The target is xanthine phosphoribosyltransferase from Campylobacterota.

Target sequence: MRYYSCDELIKDAKMLCQMIDEPFDAILAVARGGLTLAHLLAECLEIRDVFTVTSQGYEGYKKLSCIQLGTLPDLGKRKNILIVDDIIDSGDTIAHLLKTIKECYPKKNFKVASLFFKKDASVQPDFSIHEAKEWIDFFWTRDMHDFNDR

Starting minibinder sequence: SRVLRLIEEAIEALERIIREGEGDPAFFARKLEELRELREILRRGRFTERDFDELMKVAVKAQGRAMRNGIREEAEPFLEMIESYDELLREVRQ

The predicted pose of the binder on its target:
Amino acid sequence: MRYYSCDELIKDAKMLCQMIDEPFDAILAVARGGLTLAHLLAECLEIRDVFTVTSQGYEGYKKLSCIQLGTLPDLGKRKNILIVDDIIDSGDTIAHLLKTIKECYPKKNFKVASLFFKKDASVQPDFSIHEAKEWIDFFWTRDMHDFNDR
Amino acid sequence: SRVLRLIEEAIEALERIIREGEGDPAFFARKLEELRELREILRRGRFTERDFDELMKVAVKAQGRAMRNGIREEAEPFLEMIESYDELLREVRQ
């Protein structure tokens, strides 16, 4: 298990902002894990429109409207959407999201950013910093759980 | 020097990527030129923290472009550079 610190996040978010060399109109954060990175990227990329989606609740859904993957937001006129998550693990969550959201918004462009990726994931992010070779214990999870156990 | 070794490996990686015509050859050609310039600065003993920042920017941009083009094994030197950020920075400061 690898502890991932706040200082590492700040360094990696800056690198990710440098890596992202194409424009985006909005960020779509995958809650909860993607929220912290999404906020940092919104600041450095100067993107005002930040939306969220949850990966919860796609279990059991077979055929869904645009709003069934944890309630997809109304993206309006935005064309280029950056989807943000903390880690692309198996790729199943992001693959499901991409399939659903592209069916709902066939004329929009979607790309994926994360802190971590796995080489064997079914879907790879377009922008990412680290290969995950072990379980990642993010500070926002670990530190809050440690606080609760006090 | 670990910085020099990784720059050399990255140069070789870009030469292979460009030779095979993968992805965006014009982009990778520009990154190759940037790495060659940084290598010369390093060889002359004038490599600063600002040069290190430029090196990391090259690595980060090359890694991202490789990811988007499905280039994996050939891009490993950029990933190693990114993973070694703190170690490499300490070397440059010495």
């Amino acid at each position: 298990m690898r502890y991932y610190s706040c200082d590492e996040l700040i360094k990696d978010a800056k690198m990710l902002c440098q890596m992202i060399d194409e424009p985006f109109d909005a960020i779509l954060a995958v809650a909860r894990g993607g929220l912290t990175l999404a906020h940092l990227l919104a600041e450095c990329l100067e993107i005002r429109d930040v939306f969220t989606v949850t990966s919860q609740g796609y279990e059991g859904y077979k055929k869904l409207s645009c709003i069934q993957l944890g309630t997809l937001p109304d993206l309006g006129k935005r064309k280029n959407i950056l989807i943000v998550d903390d880690i692309i693990d198996s790729g199943d969550t992001i693959a499901h999201l991409l399939k659903t959201i592209k069916e709902c918004y066939p004329k929009k462009n979607f790309k994926v950013a994360s802190l971590f990726f796995k080489k064997d994931a079914s879907v790879q992010p377009d922008f990412s910093i680290h290969e995950a070779k072990e379980w990642i214990d993010f500070f926002w999870t670990r530190d809050m759980h440690d606080f609760n156990d006090r | 020097s670990r910085v020099l070794r990784l720059i050399e490996e990255a140069i070789e990686a870009l030469e292979r990527i460009i030779r095979e015509g993968e992805g965006d050859p014009a982009f990778f050609a520009r990154k190759l030129e940037e790495l060659r310039e940084l290598r010369e600065i390093l060889r002359r003993g004038r490599f600063t923290e600002r040069d290190f920042d430029e090196l990391m920017k090259v690595a980060v941009k090359a890694q991202g472009r490789a990811m988007r083009n499905g280039i994996r094994e050939e891009a490993e030197p950029f990933l190693e550079m990114i993973e070694s950020y703190d170690e490499l920075l300490r070397e440059v400061r010495q």

None of these binders has been made or tested, and all structures and binding outcomes are computed.

## Trial 1: position 81

Predicted binding verdict for M to L at position 81 of the binder: steady. Neither side chain makes a lasting contact with the target from this spot on helix 4, which probably explains the indifference. The starting design remains the baseline, the best design so far.

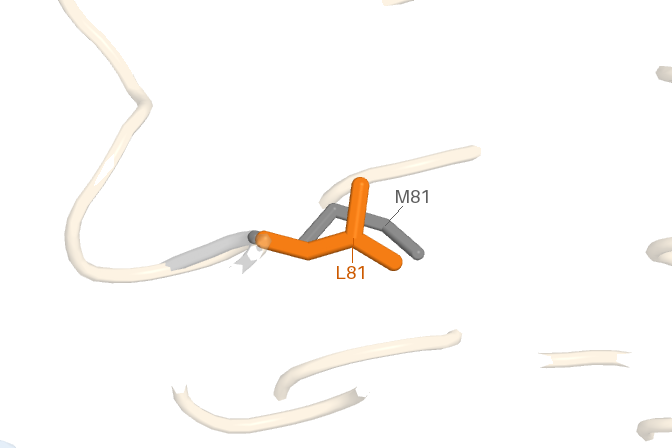
M to L at position 81, with no target residue near enough to draw; close-ups show old side chains in gray, new ones in orange and target residues in blue. These views use one predicted model apiece and draw its polar contacts as dashes; the text counts only contacts that most of the models share.

## Trial 2: positions 65, 67 and 83

The variant with R to M at position 65, M to L at 67 and E to R at 83 is predicted to bind far less avidly than the baseline. On helix 3, R65 normally forms a salt bridge with target D21, and M67 rests against target F117, P125 and S128. On helix 4, E83 hydrogen-bonds to target H130. The variant has no reliable modelled placement, and the blame cannot be divided. All three are dropped.

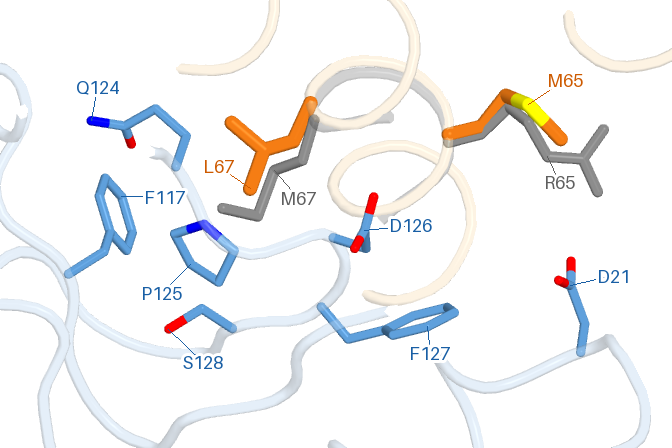
M to L at 67 and R to M at 65, overlaid on the earlier pose near target D21, F117, P125 and S128.

## Trial 3: position 68

Following R to N at position 68, predicted binding is far worse. Binder R68, on helix 3, pairs with target D21 and E22 and lies against D126 and F127. The short, neutral N instead touches target Q124 and hydrogen-bonds to its backbone. Binder V60 and K61 also lose target Q18, and Q63 loses M19, suggesting that R68 helps position the whole helix. R68 stays.

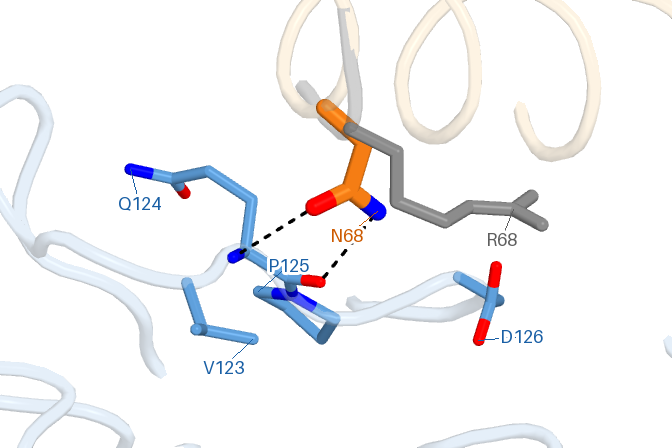
R to N at 68 near target Q124, P125 and D126, with the old binder overlaid on the new pose.

## Trial 4: positions 65, 79 and 85

Were the binder to take on R to K at position 65, L to I at 79 and Y to F at 85, the expected result would be a loss of binding. K65 only grazes target D21, where R formed a salt bridge, and I79 on helix 4 largely loses the packing against target F117. F85 still lies against target K11 and M15.

Elsewhere, binder Q63 gains backbone hydrogen bonds to target S128 and I129, but M67 loses target P125 and R68 loses E22. Even conservative substitutions change reach and shape, which may matter here. None is kept.

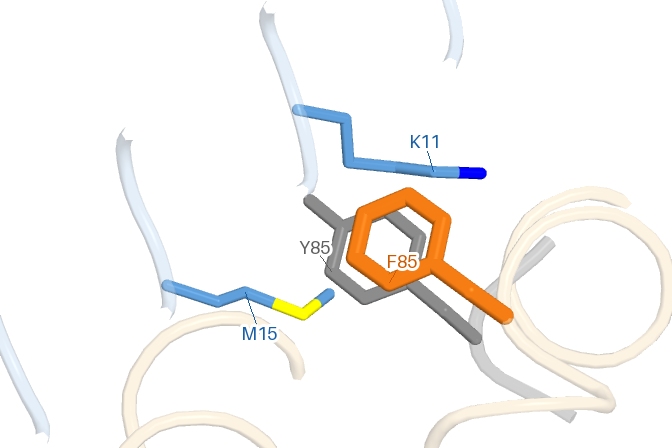
Y to F at 85 beside target K11 and M15.

## Trial 5: position 83

Incorporating E to K at position 83 is predicted to reduce affinity sharply. Binder E83 both touches and hydrogen-bonds to target H130, whereas the variant finds no convincing pose. K reverses the charge and cannot accept a hydrogen bond, and either could be responsible. The baseline stands.

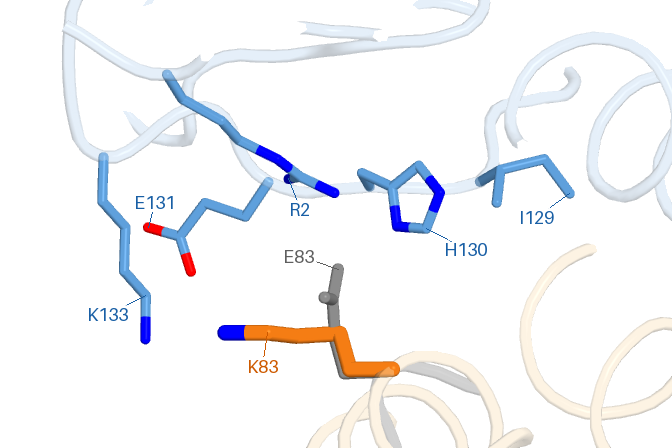
E to K at 83, overlaid on the earlier pose near target R2, H130, E131 and K133.

## Trial 6: position 64

Predicted binding verdict for G to F at position 64: greatly worsened. Binder G64, on helix 3, just brushes target M19 and D126, and with F there is no dependable pose. Having no side chain, G probably allows a close approach that a ring would block. G64 stays.

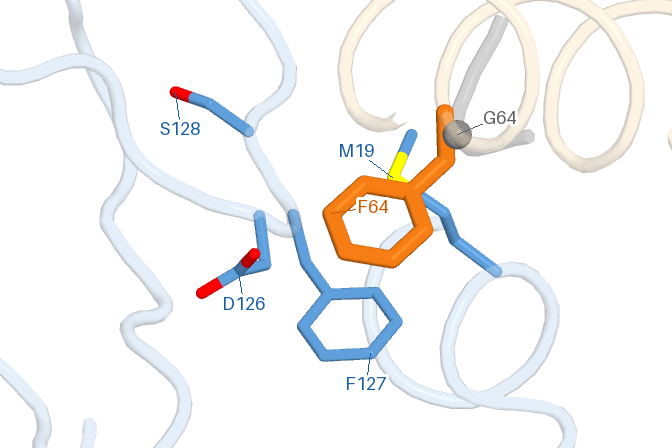
G to F at 64, overlaid on the earlier pose near target M19, D126, F127 and S128.

## Trial 7: positions 67 and 68

The variant with M to W at position 67 and R to K at 68 is expected to bind much less avidly than the baseline. W67 keeps target F117 but loses P125 and S128. K68 keeps the salt bridges to target D21 and E22 but loses the packing on D126 and F127. Preserving charge is not enough for this pair, though the cost of each substitution is unknown. Both are dropped.

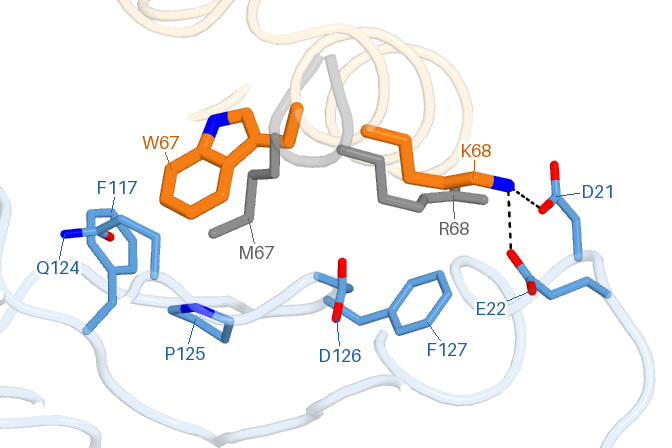
R to K at 68 and M to W at 67 near target D21, E22, F117 and F127.

## Trial 8: positions 60, 63 and 67

Following V to Y at position 60, Q to H at 63 and M to Y at 67, the target is expected to be bound far more weakly. In the baseline, binder V60 sits against target M15, Q18 and M19, and Q63 also meets M19. The variant cannot be placed with confidence, perhaps because the new rings crowd this face of helix 3. None carries forward.

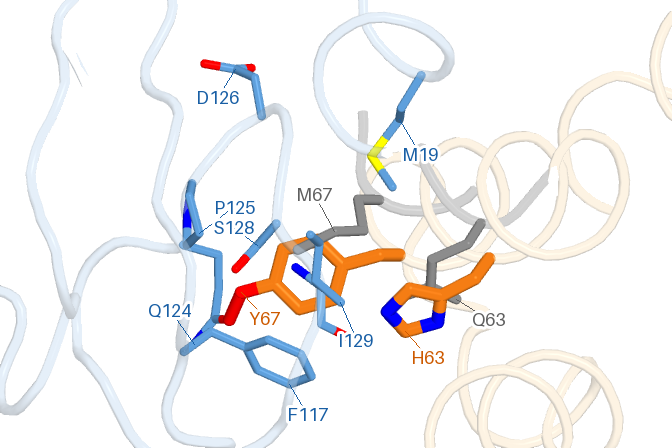
M to Y at 67 and Q to H at 63 near target M19, F117, P125 and S128.

## Trial 9: position 60

Were the binder to take on V to E at position 60, the predicted result would be a large loss of binding. The contacts of V with target M15, Q18 and M19 give way to an uncertain pose. Burying a charge against methionines is costly, and E is also longer than V. The baseline is unchanged.

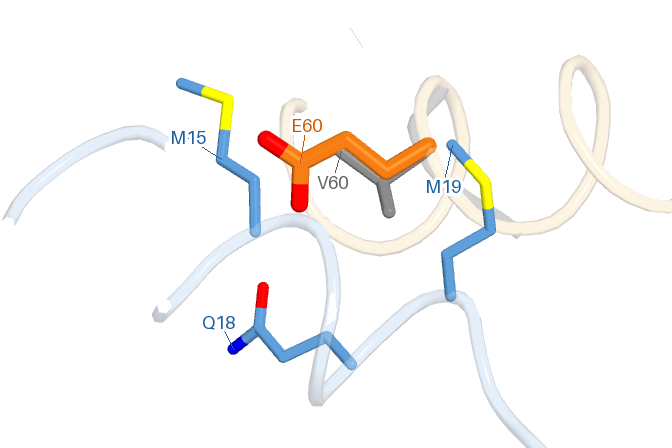
V to E at 60, overlaid on the earlier pose near target M15, Q18 and M19.

## Trial 10: position 67

Incorporating M to Y at position 67 alone is expected to reduce affinity greatly. No trustworthy pose emerges, so this substitution could by itself account for trial 8. The unbranched, flexible M may fit among target F117, P125 and S128 in a way that Y cannot, nor perhaps the L and W tried earlier. M67 stays.

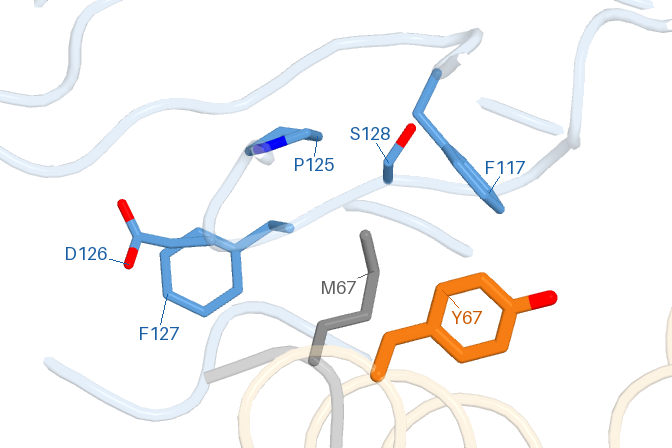
M to Y at 67 near target F117, P125, F127 and S128.

## Trial 11: position 83

Predicted binding verdict for E to L at position 83: greatly worsened. The hydrogen bond to target H130 is no longer possible, and the pose is again unresolved. Since neutral L fares as poorly as positive K, the likely need is for the carboxylate itself. E83 stays.

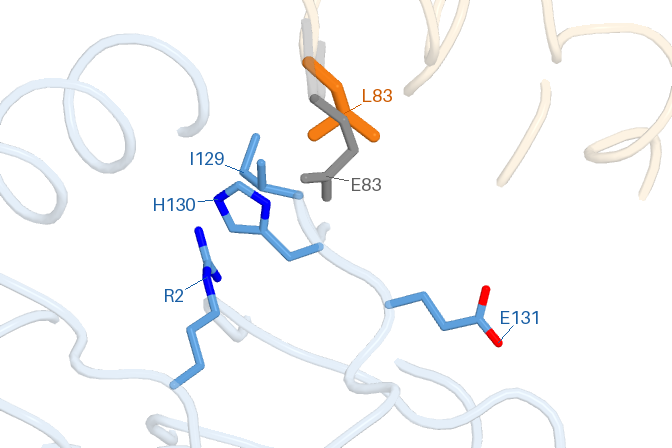
E to L at 83 near target R2, I129, H130 and E131.

## Trial 12: positions 57 and 60

The variant with K to G at position 57 and V to A at 60 is predicted to bind more avidly than the baseline. Position 57, on helix 3, only skims target Q18 before and after. A60 keeps target M19 while giving up M15 and Q18, but binder M56 now reaches M15 and M67 adds target F127. Smaller side chains may let the helix settle better, though neither substitution can be credited alone. Both enter the baseline.

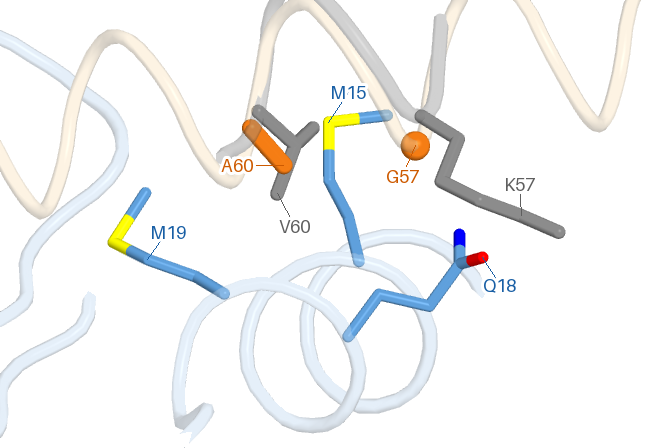
V to A at 60 and K to G at 57 near target M15, Q18 and M19.

## Trial 13: positions 63, 82 and 85

Following Q to N at position 63, I to N at 82 and Y to K at 85, predicted binding is far worse. Binder Q63 had rested on target M19, I82 on M15 and I129, and Y85 on K11 and M15. The variant has no credible pose. Plausibly, polar replacements on helix 4 remove the nonpolar cover for target M15 and set a positive charge beside K11. All three are discarded.

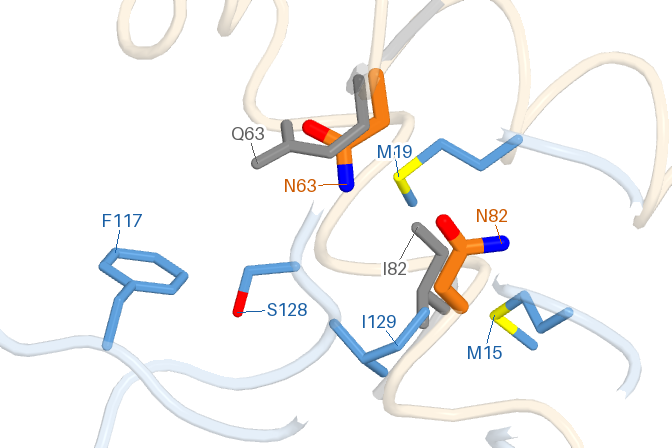
I to N at 82 and Q to N at 63 near target M15, M19, S128 and I129.

## Trial 14: position 75

Were the binder to take on A to M at position 75, the expected result would be an improvement in binding. A75, on helix 4, has no lasting target contact, while the longer M just reaches target F117. Binder Q63 gains hydrogen bonds to the backbone of target S128 and I129, and E83 trades its packing on H130 for a salt bridge with target R2. The benefit may come from this wider adjustment as much as from the light new contact. M75 joins the baseline.

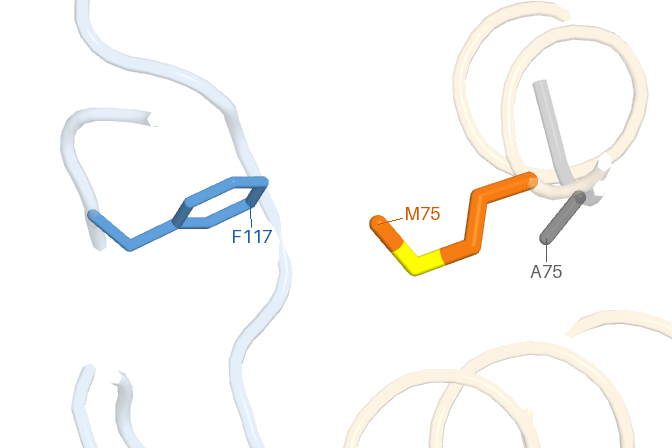
A to M at 75 beside target F117.

## Trial 15: positions 2, 37 and 66

Incorporating R to K at binder position 2, E to R at 37 and A to M at 66 is predicted to boost affinity. These sit on helices 1, 2 and 3, and none holds a target contact before or after. Binder M75 now packs properly against target F117, while R72 loses its hydrogen bond to the backbone of target K119. The contacts do not clearly explain the gain. All three carry forward.

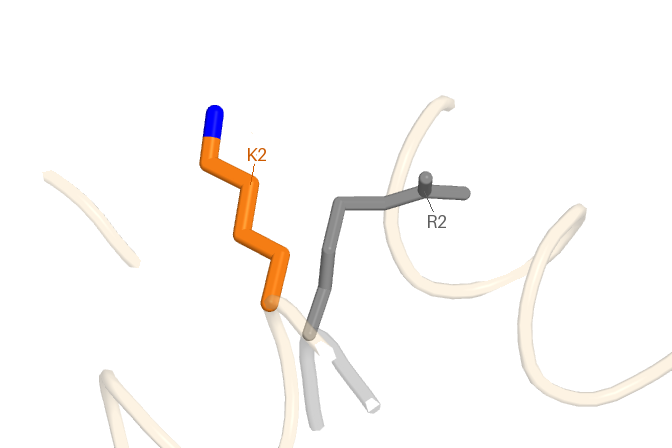
R to K at binder position 2, with no target residue near enough to draw.

## Trial 16: position 85

Predicted binding verdict for Y to F at position 85: steady. Either ring lies against target K11 and M15, so the hydroxyl seems dispensable. This hints that the loss in trial 4 arose at position 65, 79 or both, although the baseline has since changed. Y85 stays.

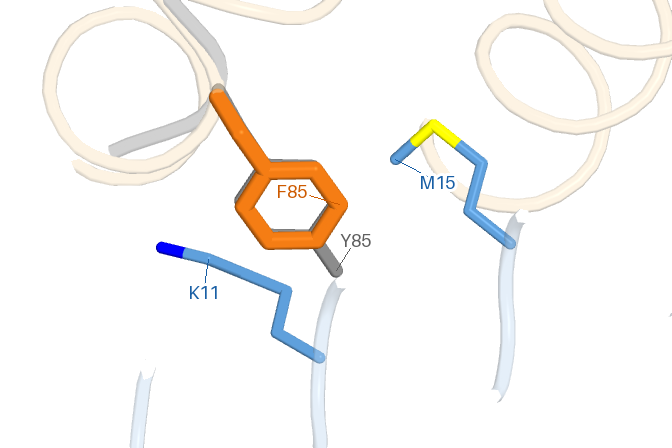
Y to F at 85 against target K11 and M15.

## What the predictions favor

The best design is that of trial 15, which combines the substitutions from trials 12, 14 and 15. Its modelled interface is confident, and it is predicted to bind far better than the starting design.

Final sequence: SKVLRLIEEAIEALERIIREGEGDPAFFARKLEELRRLREILRRGRFTERDFDELMGVAAKAQGRMMRNGIREEMEPFLEMIESYDELLREVRQ

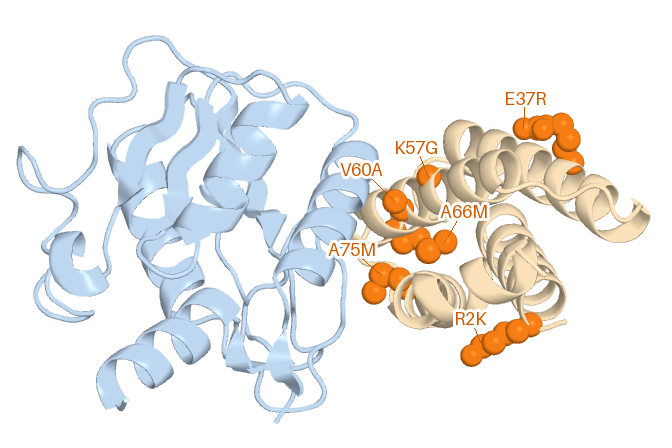
The final complex, with the target in pale blue, the binder in pale orange and side chains that differ from the start as orange spheres.

Binder helices 3 and 4 carry the interface. The predictions favor nonpolar side chains around target F117, namely M67, M75 and L79. Near target M19, they favor small residues such as A60 and G64, with Q63 reaching the backbone of target S128 and I129. Target M15 is covered by binder I82 and an aromatic ring at 85, either Y or F.

Among charged residues, the strongest support is for binder R68 facing target D21 and E22, and for E83 facing target R2 and H130. The final model also pairs binder R65 with target D21, E76 with K119, and D86 with K11, though none of these is tested alone.

The predictions argue against rings at 64 or 67, an acidic residue at 60, a short neutral residue at 68, and losing the carboxylate at 83.